# Substitutions in a nanobody against a Streptomyces I36 protein

The target was a peptidase inhibitor family I36 protein from an unclassified Streptomyces.

Target sequence: MSGCGPGAPTSDDYECSDEYVCLYGGHAGRGATFSTHDAVSGLRAVGFDDRARSAFNSTSEDRCLYQNENFGGEWRLVEPGETGDLTGESDRAVSSLRPEPEGGR

Starting nanobody sequence: QVQLQESGGGLVQAGGSLRVSCAASGRSSSSLNIAWFRQAPGKEREFLAAMFWNGSMLYGDSVRGRFTISRDYAKNSVDLQLDGLRPEDTAVYYCAAFSENHDVEDPRYMDYWGQGTQVTVSS

The site had two neighbouring parts. The binder's CDR2 lay along the target strand from T33 to T36, pairing with its backbone and covering target F34 and F48. The binder's CDR3 met the short target helix from R44 to V46 and reached R51 in a nearby loop.

All structures and binding effects were computed rather than measured, and may be mistaken. Residues are numbered sequentially along each chain, without an antibody numbering scheme. Each variant was compared with its parent, the best design up to that point, and its substitutions were carried forward only if it did better.

## 1. L to I at position 58

Carrying L to I at position 58, the binder was predicted to attach far less firmly. In the parent, this CDR2 leucine rested against target F34 and F48, but the variant could not be placed reliably on the target. Isoleucine is similarly hydrophobic but branches nearer the backbone, which suggested that shape mattered beside these rings.

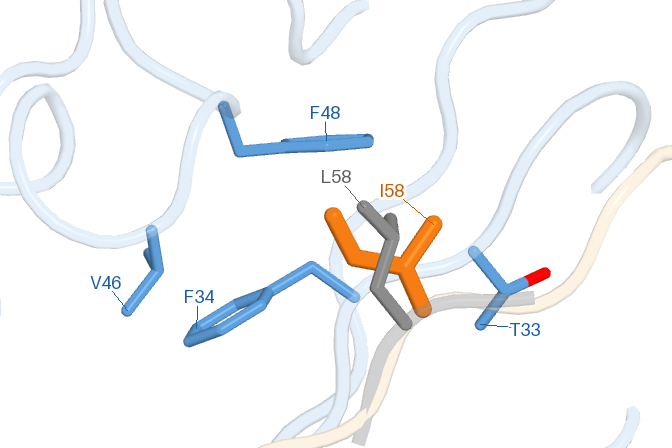
L to I at position 58 near target F34 and F48, with the old side chain gray, the new one orange and target residues blue. These views use one predicted model apiece and draw its polar contacts as dashes; the text goes by what most predictions agree on, which may be fewer bonds.

## 2. S to L at position 56

The variant with S to L at position 56 was expected to bind far less strongly. The CDR2 serine had touched target F34 and T36 and hydrogen-bonded to T36. With leucine, no dependable complex emerged, perhaps because it added bulk and could not make that bond.

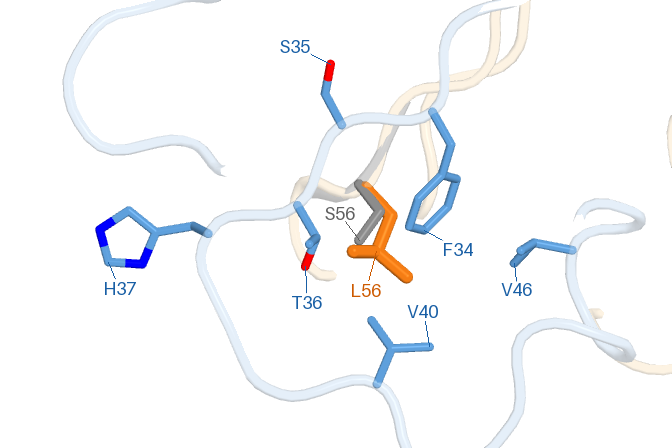
S to L at position 56, with target F34, S35 and T36.

## 3. E to L at position 105

E to L at position 105 brought no real gain or loss in predicted binding. The CDR3 glutamate had formed a salt bridge with target R51, which leucine only grazed, while binder G55 gained a backbone hydrogen bond to target Y20. Either the bridge contributed little or the new bond offset its loss. The parent was retained.

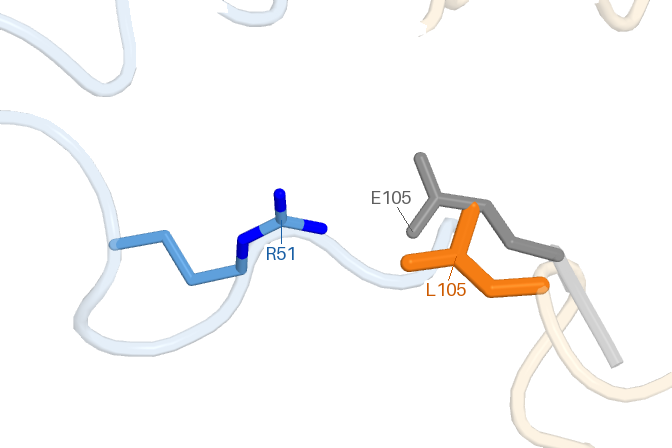
E to L at position 105, with target R51.

## 4. S to Y at position 56

S to Y at position 56 yielded a binder modelled to grip far less firmly than the parent. No trustworthy binding arrangement was found. Tyrosine kept a hydroxyl, but on a large ring that probably could not fit where serine had bonded to target T36.

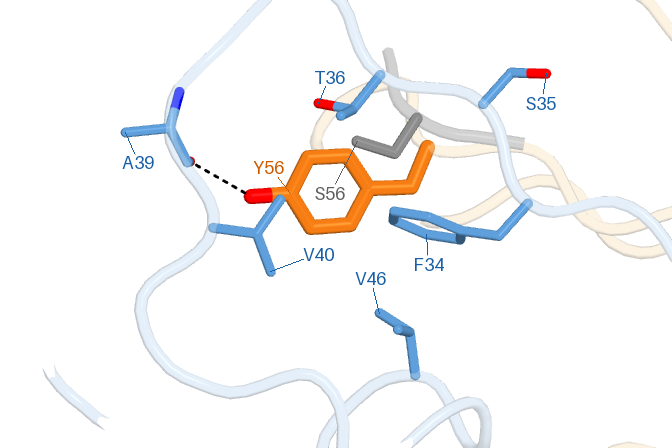
S to Y at position 56, with target F34, T36 and V40.

## 5. S to N at position 56

Introducing S to N at position 56 increased predicted affinity, and this variant became the parent. Asparagine preserved the contacts with target F34 and T36, including the hydrogen bond. Elsewhere, binder G55 gained a backbone bond to target Y20, and binder H102 stopped packing against target R44. A compact polar side chain apparently suited this part of the strand better than leucine or tyrosine.

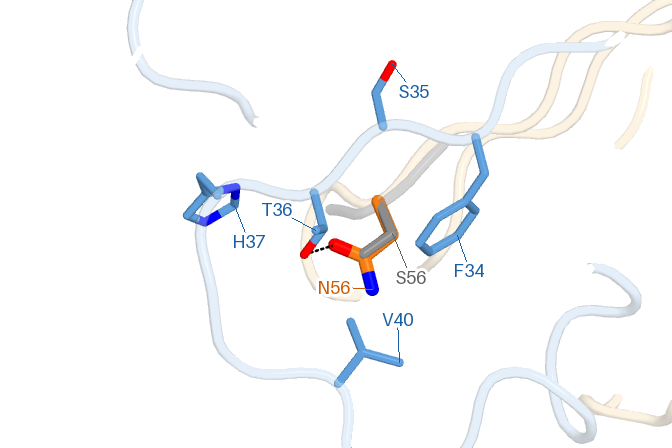
S to N at position 56, with target F34, S35 and T36.

## 6. W to Y at position 53 and Y to A at position 59

Together, W to Y at position 53 and Y to A at position 59 gave tighter predicted binding, and both CDR2 substitutions were carried forward. Neither residue at position 53 made a lasting target contact. Alanine at 59 gave up tyrosine's packing against target T33 but kept the backbone hydrogen bond to it, which needs no large side chain. These contacts did not explain the gain, and neither substitution could be credited alone.

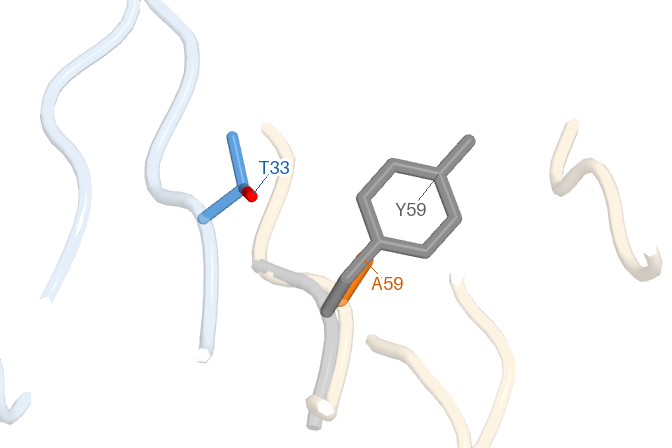
Y to A at position 59, with target T33.

## 7. E to G at position 100

With E to G at position 100, the binder was predicted to attach less firmly. The CDR3 glutamate had lain against target A45. Glycine lost that contact, and the parent's backbone hydrogen bond between binder N101 and target A45 also disappeared. Removing the side chain may have both reduced packing and loosened the loop.

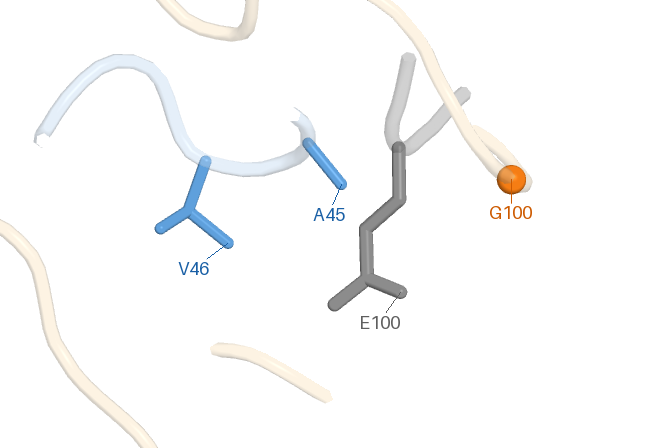
E to G at position 100, with target A45 and V46.

## 8. N to T at position 101

The variant with N to T at position 101 was expected to bind about as strongly as the parent and was not kept. Threonine still hydrogen-bonded to the backbone of target A45, and binder H102 took up a backbone-to-backbone bond with that residue. Binder V104, however, lost its contact with target V46. These shifts within CDR3 seemed to cancel out.

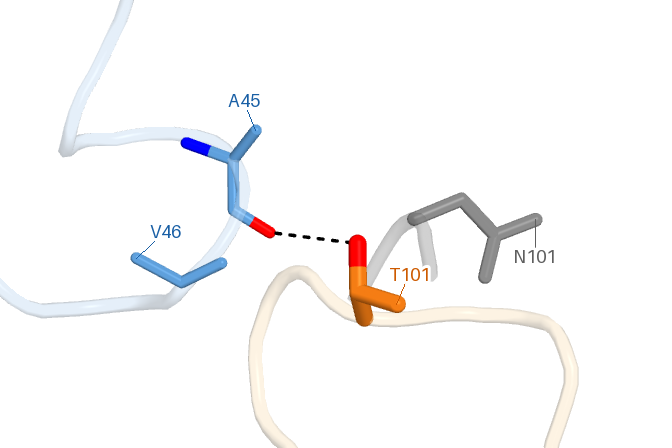
N to T at position 101 near target A45 and V46, with the parent laid onto the variant's pose.

## 9. N to K at position 56 and L to R at position 58

N to K at position 56 with L to R at position 58 yielded a far weaker predicted grip and no reliable complex. Long, positively charged side chains replaced both the asparagine bonded to target T36 and the leucine against target F34 and F48. Crowding or buried charge could have been responsible, at either position.

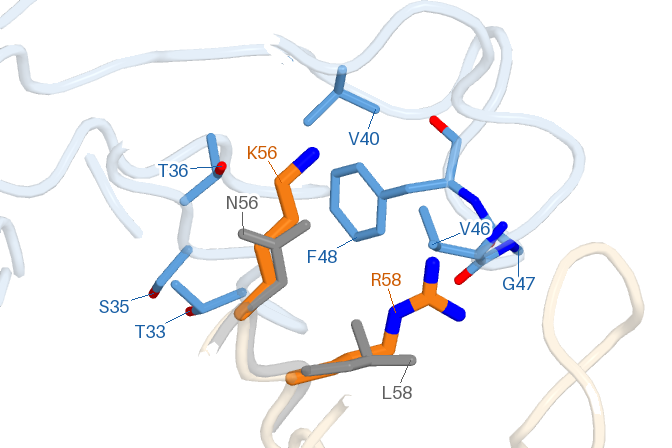
N to K at position 56 and L to R at position 58 near target T36 and F48, with the variant laid onto the parent's pose.

## 10. V to M at position 104 and E to Y at position 105

Introducing V to M at position 104 and E to Y at position 105 decreased computed affinity. Methionine did not maintain valine's hydrophobic contact with target V46, and tyrosine merely brushed target G47 in place of the salt bridge to R51. Losing that bridge had been tolerated in variant 3, so suspicion fell on the methionine, although tyrosine's bulk could also have mattered.

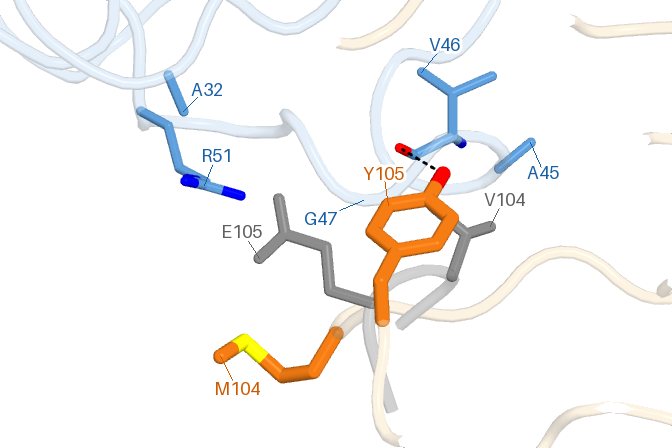
V to M at position 104 and E to Y at position 105, with target V46, G47 and R51.

## 11. E to A at position 100

E to A at position 100 gave looser predicted binding than the parent. Alanine made no persistent target contact where glutamate had met target A45. As with glycine, the likely cost was the loss of glutamate's methylene groups, which can lie against a small nonpolar residue.

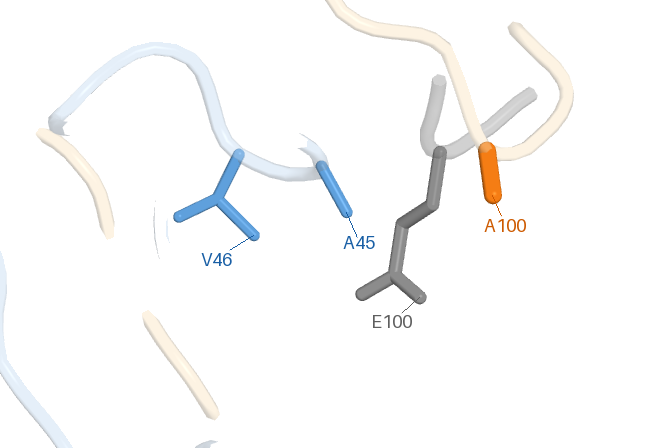
E to A at position 100, with target A45 and V46.

## 12. H to P at position 102

Carrying H to P at position 102, the binder was predicted to attach more firmly, and it became the parent. Histidine had only skimmed target R44, A45 and G47, whereas proline settled against R44. Its ring restricts the backbone and may have held CDR3 in a shape that matched the helix.

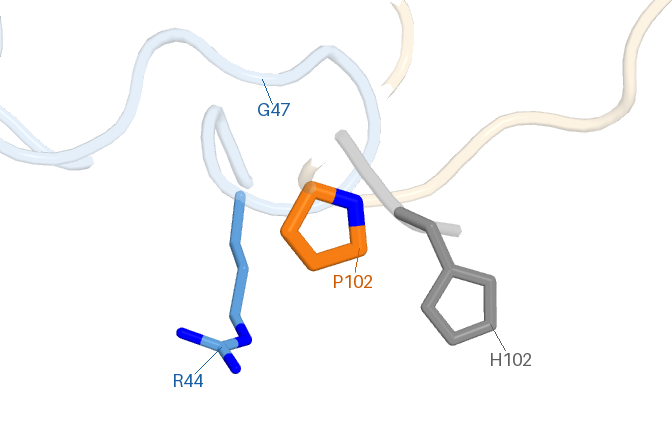
H to P at position 102, with target R44 and G47.

## 13. S to K at position 99 and N to T at position 101

The variant with S to K at position 99 and N to T at position 101 was expected to bind far less strongly. Position 99 had no stable target contact before or after, while position 101 lost its backbone bond to target A45. Binder E100 and P102 also lost their packing against target A45 and R44, respectively. This stretch of CDR3 appeared to have shifted, through either substitution or both.

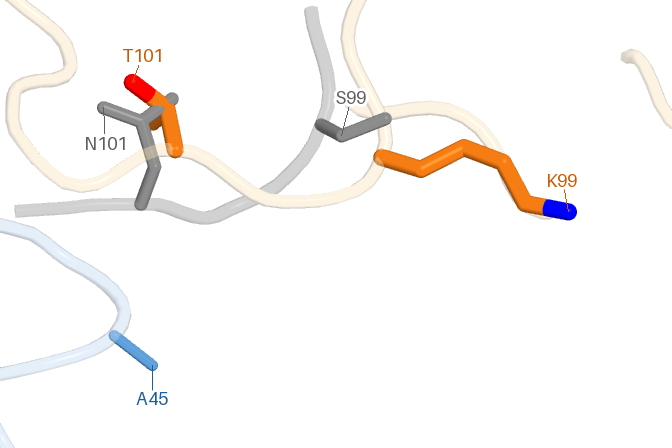
S to K at position 99 and N to T at position 101, with target A45.

## 14. E to A at position 100 and N to T at position 101

E to A at position 100 with N to T at position 101 yielded a binder modelled to grip far less firmly. Packing and backbone bonding to target A45 gave way to glancing contacts, and binder P102 no longer rested on target R44. Changing two adjacent residues probably left the loop poorly supported on the helix.

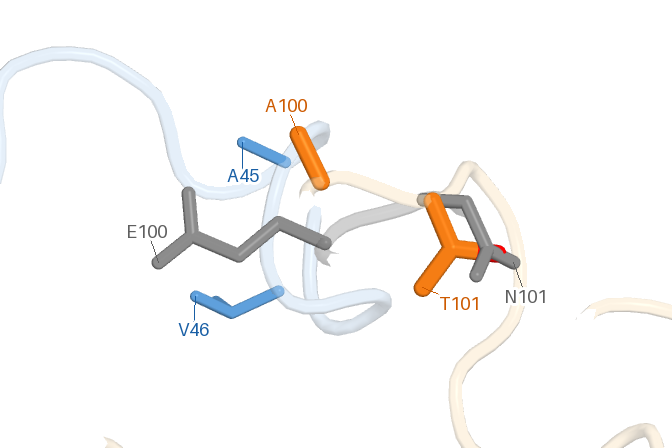
E to A at position 100 and N to T at position 101, with target A45 and V46.

## 15. E to A at position 100 and D to Y at position 103

Introducing E to A at position 100 and D to Y at position 103 left predicted affinity about unchanged, so the parent stayed. Unlike in variant 11, alanine kept the contact with target A45, while neither residue at 103 engaged the target steadily. Glutamate was thus dispensable here, possibly because binder P102 or the new tyrosine helped position the loop.

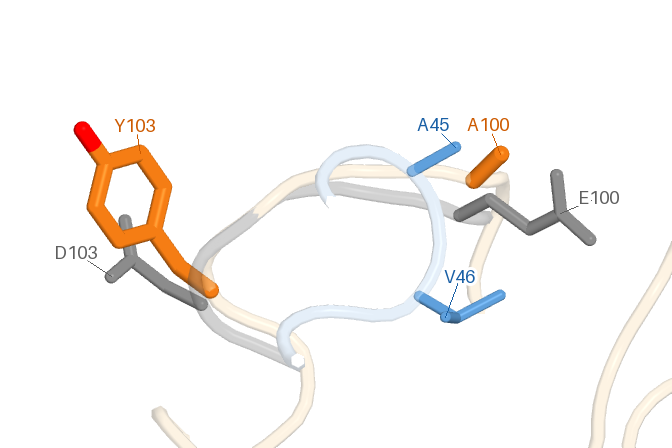
E to A at position 100 and D to Y at position 103, with target A45 and V46.

## 16. L to P at position 58

L to P at position 58 gave far looser predicted binding, with no convincing placement on the target. Proline lacks the reach that leucine had toward target F34 and F48. It may also have distorted the flanking backbone, where binder M57 and A59 had paired with the target strand.

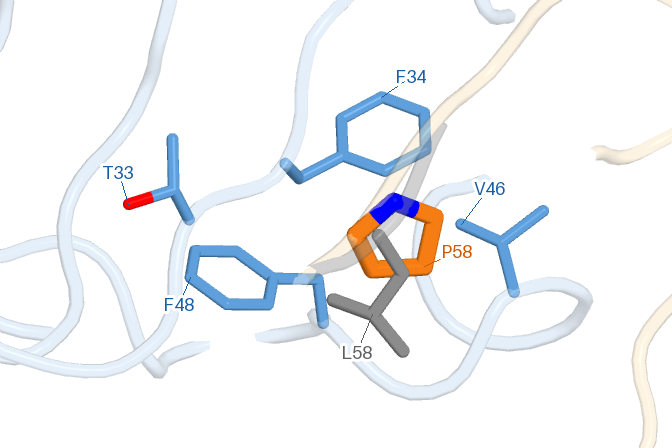
L to P at position 58 near target F34 and F48, with the variant laid onto the parent's pose.

## 17. N to T at position 101

With N to T at position 101 alone, the binder was predicted to attach less firmly. The backbone bond to target A45 was lost, as was the packing of binder P102 against target R44. In variant 8 the same substitution had been neutral, with binder H102 supplying a backbone bond to A45. Proline has no amide hydrogen to donate, which may have ruled out that compensation.

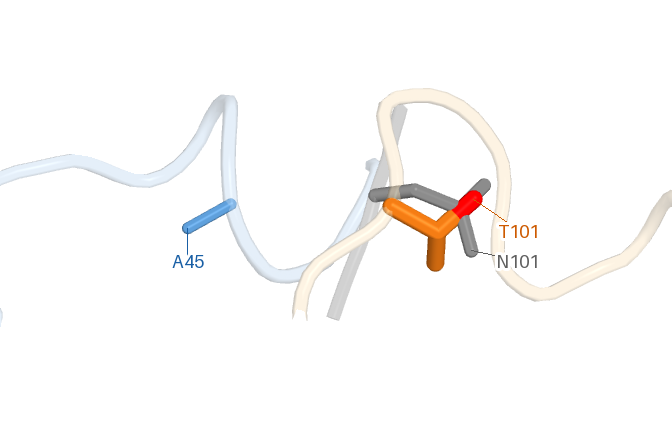
N to T at position 101, with target A45.

## 18. S to G at position 28

The variant with S to G at position 28 was expected to bind far less strongly. This CDR1 position had no regular target contact in either form, yet binder E100, N101 and P102 all lost their holds on target R44 or A45. Added flexibility in CDR1 might have unsettled CDR3, but the contacts did not show how.

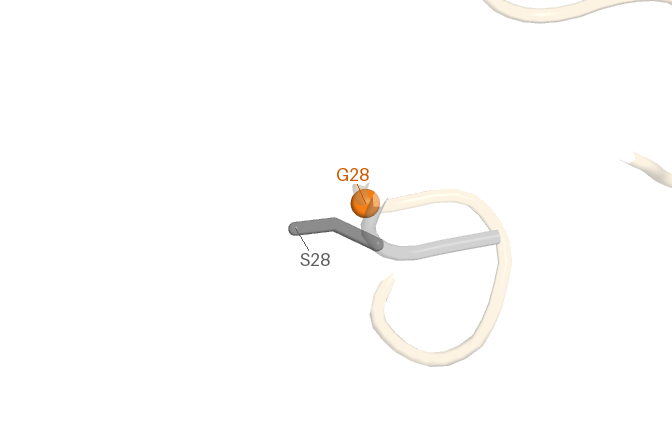
S to G at position 28, with the parent laid onto the variant's pose and no target residue near enough to draw.

## 19. L to T at position 58

L to T at position 58 yielded a binder predicted to grip far less firmly than the parent. Threonine still met target F34 but no longer F48. Being shorter, more polar and branched near the backbone, it probably covered the aromatic pair poorly.

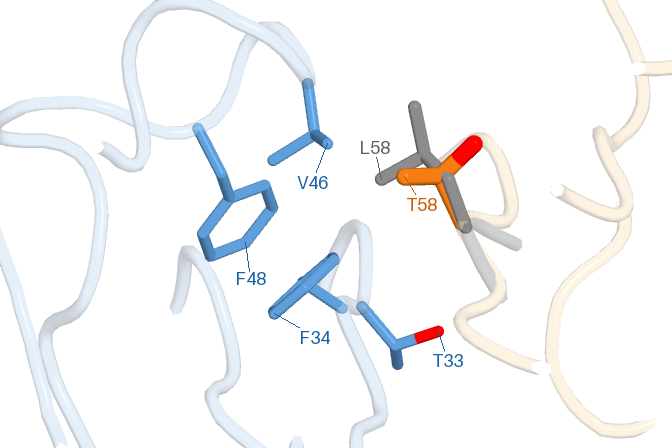
L to T at position 58, with target F34 and F48.

## The final design

Variant 12 was the best overall, with far better predicted binding than the starting nanobody. It carried W to Y at position 53, S to N at position 56, Y to A at position 59 and H to P at position 102.

Final sequence: QVQLQESGGGLVQAGGSLRVSCAASGRSSSSLNIAWFRQAPGKEREFLAAMFYNGNMLAGDSVRGRFTISRDYAKNSVDLQLDGLRPEDTAVYYCAAFSENPDVEDPRYMDYWGQGTQVTVSS

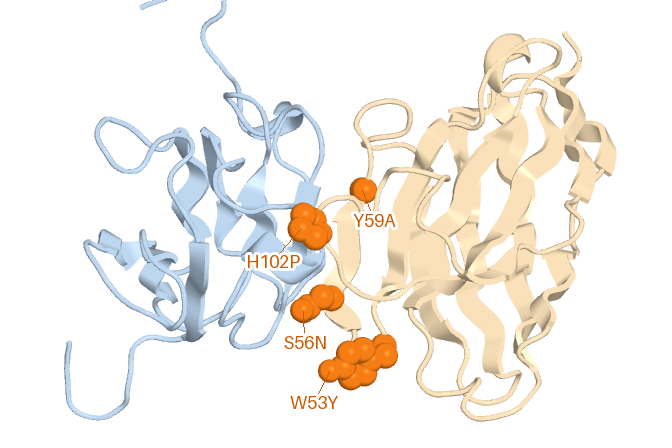
The final complex, with the target pale blue, the binder pale orange and side chains that differ from the start as orange spheres.

## What this target wants from a binder

Along the target strand, the predictions favored leucine at binder position 58, spanning target F34 and F48, and a compact polar residue at 56, preferably asparagine, bonded to target T36. Every replacement of that leucine, and every variant with a bulky residue at 56, fared far worse. Binder positions 57 and 59 paired with the strand through their backbones, and alanine sufficed at 59. Binder F52, M57, D61 and R64 also contacted the target, but their side-chain preferences went untested.

At the target helix, the predictions favored binder P102 against target R44, binder N101 bonded through its backbone to target A45, and binder V104 against target V46, although that valine was never changed alone. Glutamate was the most dependable residue at position 100, while the salt bridge from position 105 appeared replaceable. The predictions argued against glycine at 28 or 100 and against threonine at 101 beside the proline, all of which cost CDR3 contacts with the helix.